Student: The target is the flagellar assembly factor FliW from Spirochaetota: MNEKTNSFNSARFGKISYSEKQTVFFKDGLLGFENHRNFFVFIQGNDSVFYYLQSLDDPGLVFIISDPRLFVPDYALVVSNQDFEELAIENESDLEHWVIITVPEKLENMTANLQGPVIINKKNRQGKQVISLKDDYTTKYKIIRENQK

The starting design is a minibinder: MKESARELLERLLFEGFTKSKLKEFFEKLAEELEENNPDYDAFIEESEEGGMSIDLRPKKKEN

The predicted pose of the binder on its target:
Amino acid sequence: MNEKTNSFNSARFGKISYSEKQTVFFKDGLLGFENHRNFFVFIQGNDSVFYYLQSLDDPGLVFIISDPRLFVPDYALVVSNQDFEELAIENESDLEHWVIITVPEKLENMTANLQGPVIINKKNRQGKQVISLKDDYTTKYKIIRENQK
Amino acid sequence: MKESARELLERLLFEGFTKSKLKEFFEKLAEELEENNPDYDAFIEESEEGGMSIDLRPKKKEN
Repeated sequence: MNEKTNSFNSARFGKISYSEKQTVFFKDGLLGFENHRNFFVFIQGNDSVFYYLQSLDDPGLVFIISDPRLFVPDYALVVSNQDFEELAIENESDLEHWVIITVPEKLENMTANLQGPVIINKKNRQGKQVISLKDDYTTKYKIIRENQK
Repeated sequence: MKESARELLERLLFEGFTKSKLKEFFEKLAEELEENNPDYDAFIEESEEGGMSIDLRPKKKEN
């Protein structure tokens, strides 16, 4: 059985094929992008630590996301019960969590937003960017750490 | 002409950024930091839990 695919012209990547299983609906959008609700998630190549969250509403809007445990192995997802209920998560196995990666002009300043994880319910394809209840997480965690004296 | 750390990053983001390539990228960036900061040495340190850092240590005058 062939899986249905759609085509989308990303400003950064050109024509991309994606399936409906890759789509995510963000009822409240993302922080700073509340009017952008329809996205899909894809990778380049066959294996990658970085994924892309491409807006279907704006071809020029794409986020780099990653599993935060690649940089913070003991990263803990600590979110409110209300956020869990809004996503209708029934089992933890249906839950994915990601952090947005920012790549600035100076690469040593690449950051992960540990305080604002993106949570996706794989079963219903709904997503929400939440504010972590863990008080030591920052929005600009440097993933390339420099130790200077 | 050598591939810059930014050129390597962009290529890997486009082609696929495996975990082993993440280490390769950090190594390239450390090299560039050393080249751009001649009074420093750059060292890569890897934690037991898989995190990496680049440690810039000032070169000391001997004497």

Tutor: Every structure and outcome here is computed, and none comes from measurement.

Student: The first design is F14V/L22Y. Binder Phe14 rests against target Phe13 and hydrogen-bonds through its backbone to Gln44, while binder Leu22 has no steady contact. Gain, loss or no change?

Tutor: A predicted loss, with no reliable placement on the target. Valine may cover Phe13 poorly, or tyrosine may crowd its surroundings, but the two effects cannot be separated.

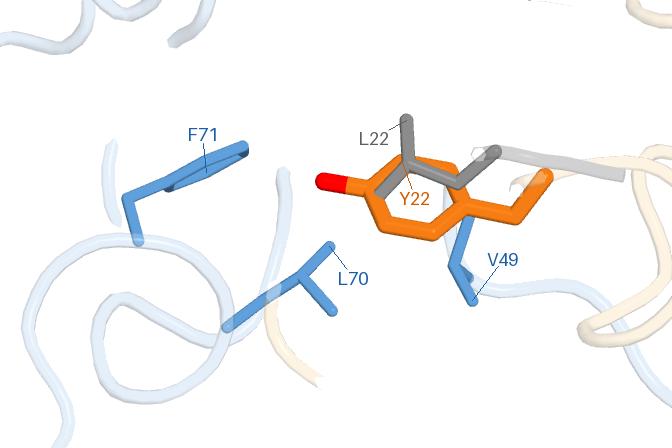
L22Y near target Val49, Leu70 and Phe71, with the old side chain gray, the new one orange and target residues blue. These views use one predicted model apiece and draw its polar contacts as dashes; a bond that most other predictions lack is treated as absent in the text.

Student: In A5M/L56K, binder Ala5 only grazes target Leu107, and binder Leu56, on the second strand, pairs backbones with Asn147. Does this reduce the binder's hold?

Tutor: Yes, the predicted hold is reduced, and the binding position becomes uncertain. Lysine could make the same backbone bond, so the old contacts do not explain the result.

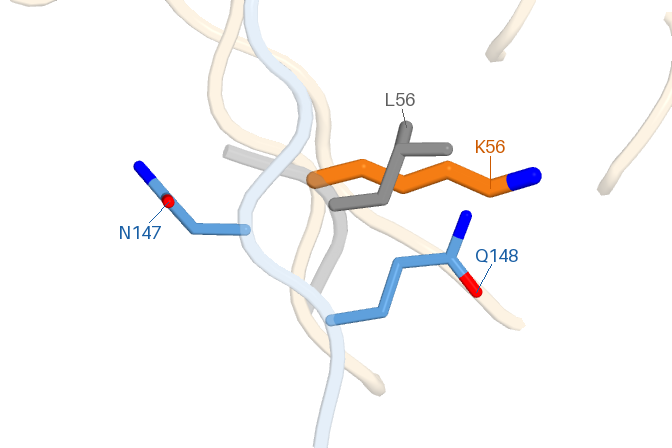
L56K near target Asn147 and Gln148, with the variant laid onto the earlier design's pose.

Student: R6V/L13W changes the first helix. Binder Arg6 hydrogen-bonds to the backbone of target Pro104 and Glu105 and lies against Leu107. Binder Leu13 touches Tyr52 and Ile64, with a backbone bond to Tyr52. Should this bind worse than the running best?

Tutor: Yes, it is predicted to bind worse, and no dependable complex emerges. Valine cannot supply arginine's side-chain hydrogen bonds, and tryptophan may be too bulky for leucine's place. Either could be responsible.

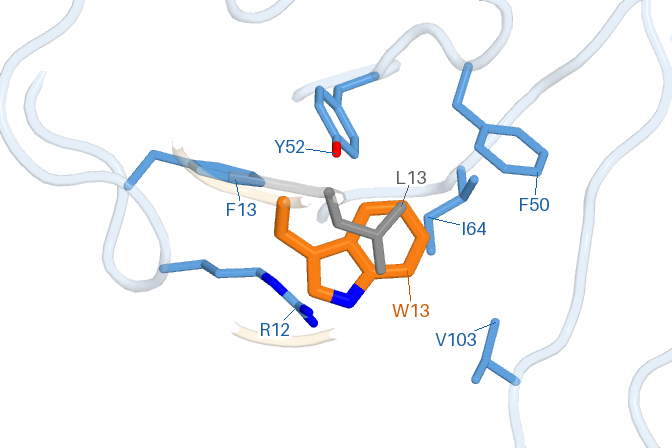
L13W among target Arg12, Phe13, Phe50, Tyr52, Ile64 and Val103.

Student: With E10Q/M52F, binder Glu10 starts in a salt bridge with target Arg12, and binder Met52 has no lasting contact. Gain, loss or no change?

Tutor: A computed loss, again without a trustworthy pose. Neutral glutamine cannot form the salt bridge, which is a plausible cause, though the phenylalanine may also matter.

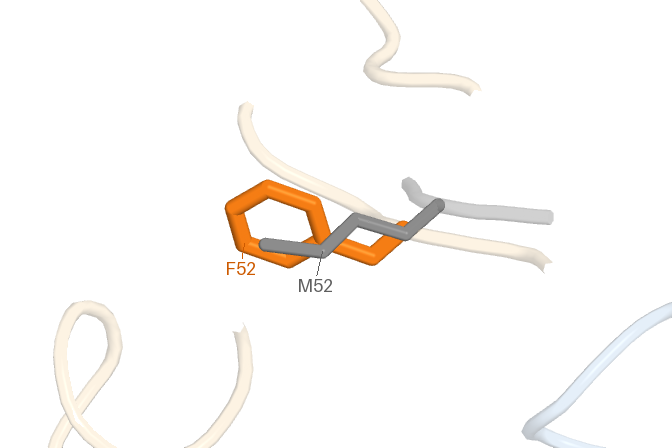
M52F, with the variant laid onto the earlier design's pose and no target residue close enough to draw.

Student: Binder Leu29, on the second helix, nestles against target Leu107 and Ile144. Does L29K weaken the hold?

Tutor: Yes, the predicted hold is far weaker, and the binder has no convincing placement. This replacement stands alone, and the likely problem is forcing a charge between hydrophobic side chains.

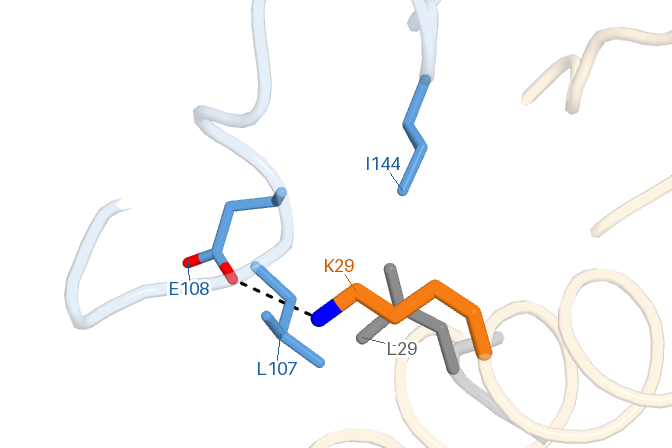
L29K near target Leu107, Glu108 and Ile144.

Student: Next is F14Y/F17M. Binder Phe14 contacts target Phe13 and Gln44. Binder Phe17, in the loop between the helices, leans on Phe50 and bonds through its backbone to Ser48 and Val49. Should this bind worse?

Tutor: No, it is predicted to bind better and becomes the running best. Both new residues keep the old contacts, so those do not explain the gain. Flexible methionine might fit Phe50 more comfortably, but neither replacement can be credited alone.

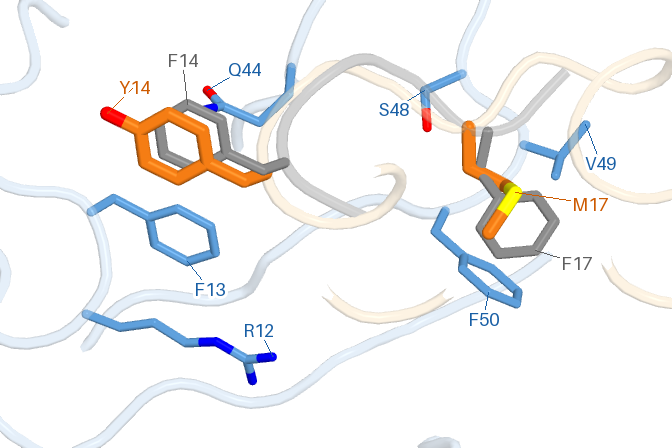
F14Y/F17M near target Arg12, Phe13, Gln44, Ser48, Val49 and Phe50.

Student: Binder Gly51, on the second strand, only brushes target Arg69, Leu70 and Pro73. Gain, loss or no change from G51A?

Tutor: A predicted gain, and it is carried forward. Ala51 sits against target Phe71 and Pro73, and binder Lys19 now reaches Val49. The added methyl group probably fills a small hydrophobic gap, and it may also steady the backbone.

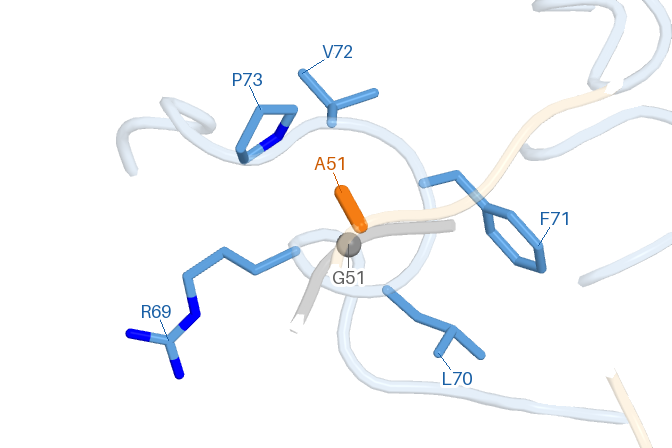
G51A beside target Arg69, Leu70, Phe71, Val72 and Pro73.

Student: In N36K/D55E, binder Asn36 has no steady partner, and binder Asp55 skims target Arg145, Glu146 and Asn147. Is the hold reduced?

Tutor: No, the predicted hold is about the same, so the running best stays. Lys36 finds no partner either. Glu55 lies against target Asn147 and binder Phe26 meets Phe71, but these additions appear to count for little.

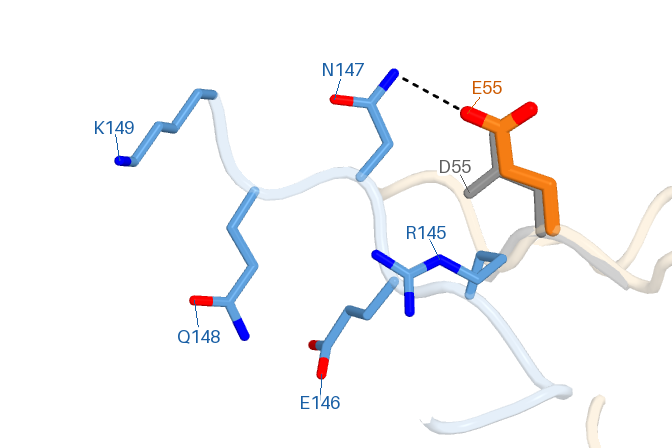
D55E near target Arg145, Glu146, Asn147, Gln148 and Lys149.

Student: What about L13D/L22M? Binder Leu13 now lies among target Phe50, Tyr52 and Ile64, and binder Leu22 touches Leu70. Should this bind worse than the running best?

Tutor: Yes, far worse in the prediction. Asp13 forms a salt bridge with target Arg12, touches Phe13 and hydrogen-bonds to Gln44 and Tyr52, but leaves Phe50 and Ile64. Binder Glu10 loses its bridge, and Tyr14 loses Phe13 and Gln44. Met22 spreads across target Val49, Phe50, Leu70 and Phe71. Aspartate seems to trade hydrophobic packing for its neighbours' partners, although methionine's share is unknown.

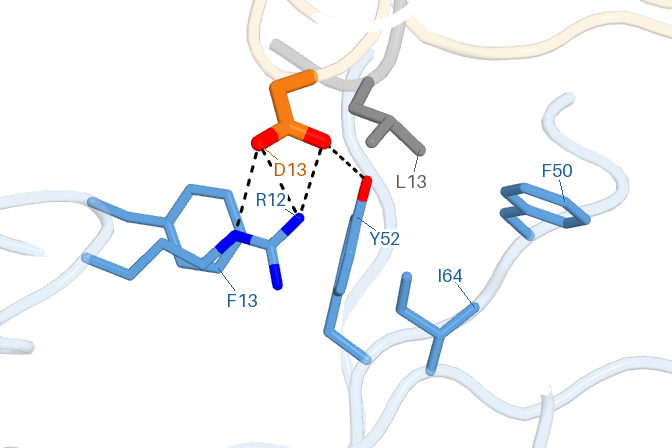
L13D near target Arg12, Phe13, Phe50, Tyr52 and Ile64.

Student: Binder Ser53, within the second strand, makes only glancing contact with target Ile143 and Arg145. Gain, loss or no change from S53P?

Tutor: A large predicted loss. Pro53 has no steady contact, binder Met52 loses its backbone bond to target Leu70, Leu56 leaves Ile144, and Lys19 leaves Val49. Proline lacks a backbone NH and restricts the chain, so it probably distorts a strand that must pair with the target.

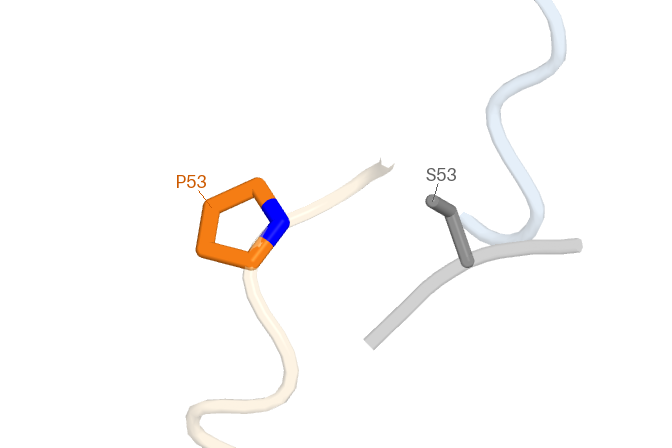
S53P, with the old binder laid onto the new pose and no target residue close enough to draw.

Student: In Y14Q/N37Y, binder Tyr14 touches target Phe13 and bonds through its backbone to Gln44. Binder Asn37, in the loop after the second helix, has no regular contact. Does the hold weaken?

Tutor: No, the predicted hold becomes firmer, and this is the new running best. Gln14 keeps both contacts and adds a hydrogen bond to the backbone of target Arg12. Tyr37 lies against target Glu108 and hydrogen-bonds to it. Both side chains can combine packing with polar bonding, so either or both may help.

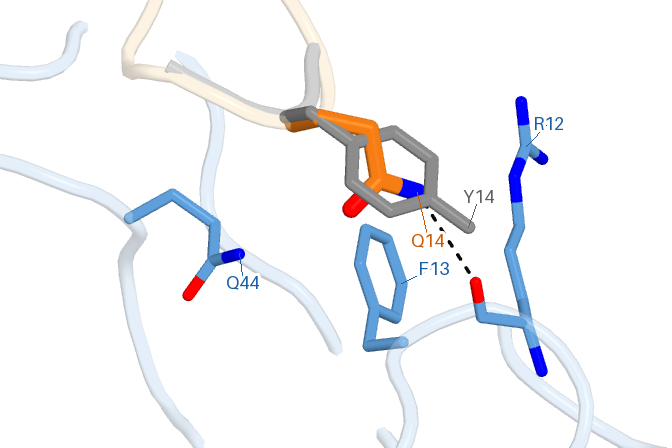
Y14Q near target Arg12, Phe13 and Gln44.

Student: Binder Asp55 now rests against target Asn147. Should D55E alone bind worse than the running best?

Tutor: No, it is predicted to bind about the same and is not kept. Glu55 retains the contact and adds a hydrogen bond to Asn147. That bond may merely replace one with water.

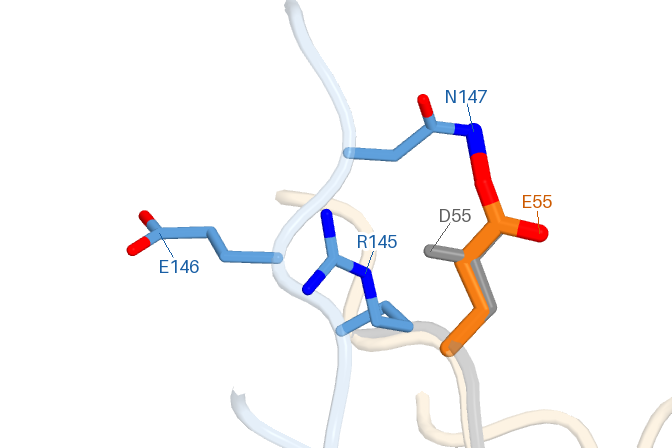
D55E beside target Arg145, Glu146 and Asn147.

Student: For M17S/F25L, binder Met17 touches target Phe50 and has backbone bonds to Ser48 and Val49. Binder Phe25, on the second helix, covers Leu107 and Met110. Gain, loss or no change?

Tutor: A predicted loss. Ser17 keeps those contacts and adds a bond to the backbone of Phe50, but Leu25 has no steady contact. Binder Leu33 also leaves target Ile144, while Leu9 and Leu22 pick up some packing. Losing the ring's reach is a likely cause, though the smaller serine may contribute.

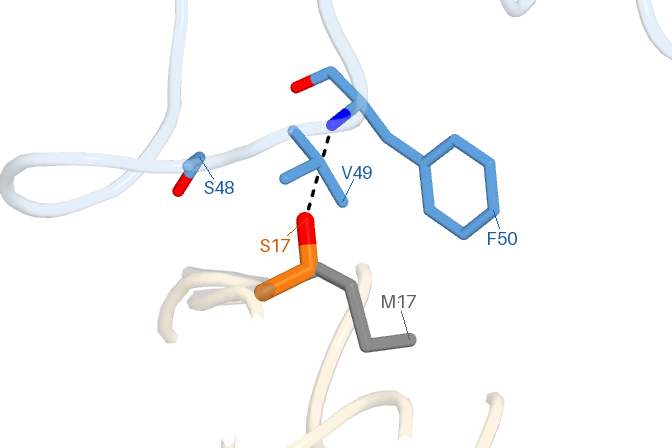
M17S near target Ser48, Val49 and Phe50.

Student: L13E/M17L replaces binder Leu13, among target Phe50, Tyr52 and Ile64, and binder Met17, along Ser48, Val49 and Phe50. Is the hold reduced?

Tutor: Yes, the modelled hold is reduced. Glu13 bridges to target Arg12 and hydrogen-bonds to Tyr52, but gives up the hydrophobic packing. Binder Glu10 loses Arg12, and Gln14 loses Arg12 and Phe13. Leu17 touches Val49 and Phe50 but drops the Ser48 bond. As with aspartate, an acid at binder position 13 seems to compete with Glu10, though neither acid appears alone.

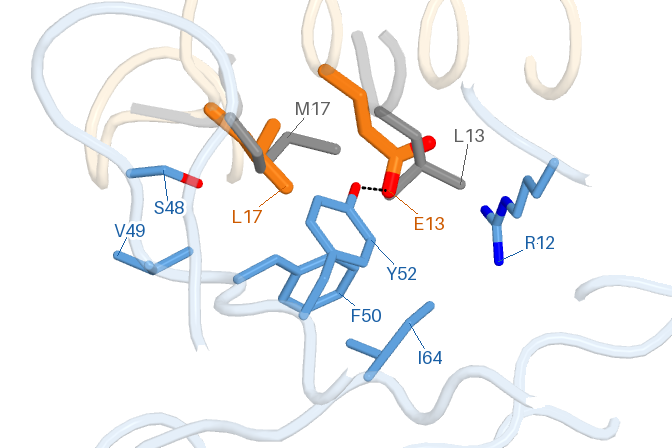
L13E/M17L near target Arg12, Ser48, Val49, Phe50, Tyr52 and Ile64.

Student: Binder Leu29 still sits against target Leu107 and Ile144. Should L29M bind worse than the running best?

Tutor: Yes, it is expected to bind worse. Met29 keeps Leu107 but loses Ile144. Binder Leu33 comes away from target Glu108 and Ile144, and Tyr37 stops packing against Glu108. With the lysine result, this suggests the site needs leucine's branched shape as well as its hydrophobicity.

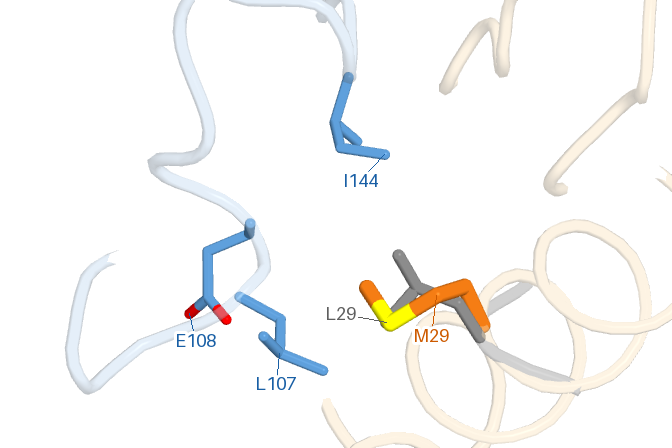
L29M near target Leu107, Glu108 and Ile144.

Student: In F43V/E48P, neither binder Phe43, on the first strand, nor Glu48, in the following loop, steadily touches the target. Gain, loss or no change?

Tutor: Essentially no predicted change, so the running best stays. Neither new residue makes a steady contact, and binder Leu33 loses target Ile144 without evident cost. Proline is probably tolerated here because it lies outside the pairing strand.

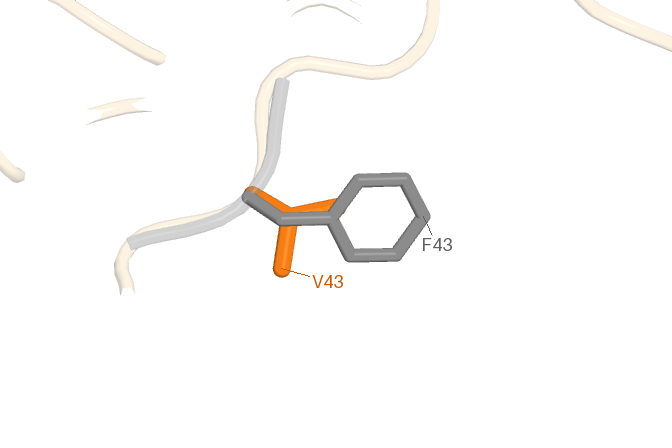
F43V, with no target residue close enough to draw.

Student: Which design is best overall?

Tutor: The one carrying F14Q/F17M/N37Y/G51A relative to the start. It is predicted to bind far better, with a confidently modelled interface: MKESARELLERLLQEGMTKSKLKEFFEKLAEELEENYPDYDAFIEESEEGAMSIDLRPKKKEN

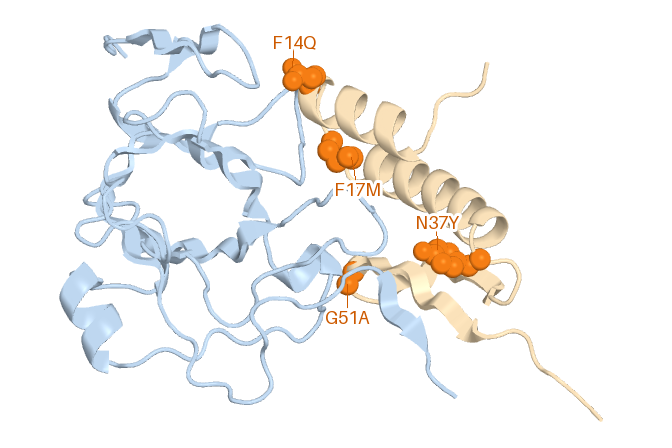
The final complex, with the target pale blue, the binder pale orange and side chains that differ from the start as orange spheres.

Student: What does this target want from a binder?

Tutor: The predictions favor fitted hydrophobic side chains on both helices. Binder Leu29 against target Leu107 and Ile144 is the clearest case. Designs that replace two residues at once also point to keeping Phe25 over Leu107 and Met110, and Leu13 among Phe50, Tyr52 and Ile64.

They favor an unbroken second strand, with binder Met52 pairing with target Leu70, and Ile54 and Leu56 with Arg145 and Asn147. Alanine suits binder position 51, against target Phe71 and Pro73.

Polar contacts complete the best model: binder Arg6 with the backbone of target Pro104 and Glu105, Glu10 with Arg12, Gln14 with the Arg12 backbone, and Tyr37 with Glu108. Binder Met17 lies against target Phe50, with its backbone bonded to Ser48 and Val49. The individual worth of these contacts is uncertain.

The predictions argue against lysine or methionine at binder position 29, proline at 53 and, less certainly, acids or tryptophan at 13.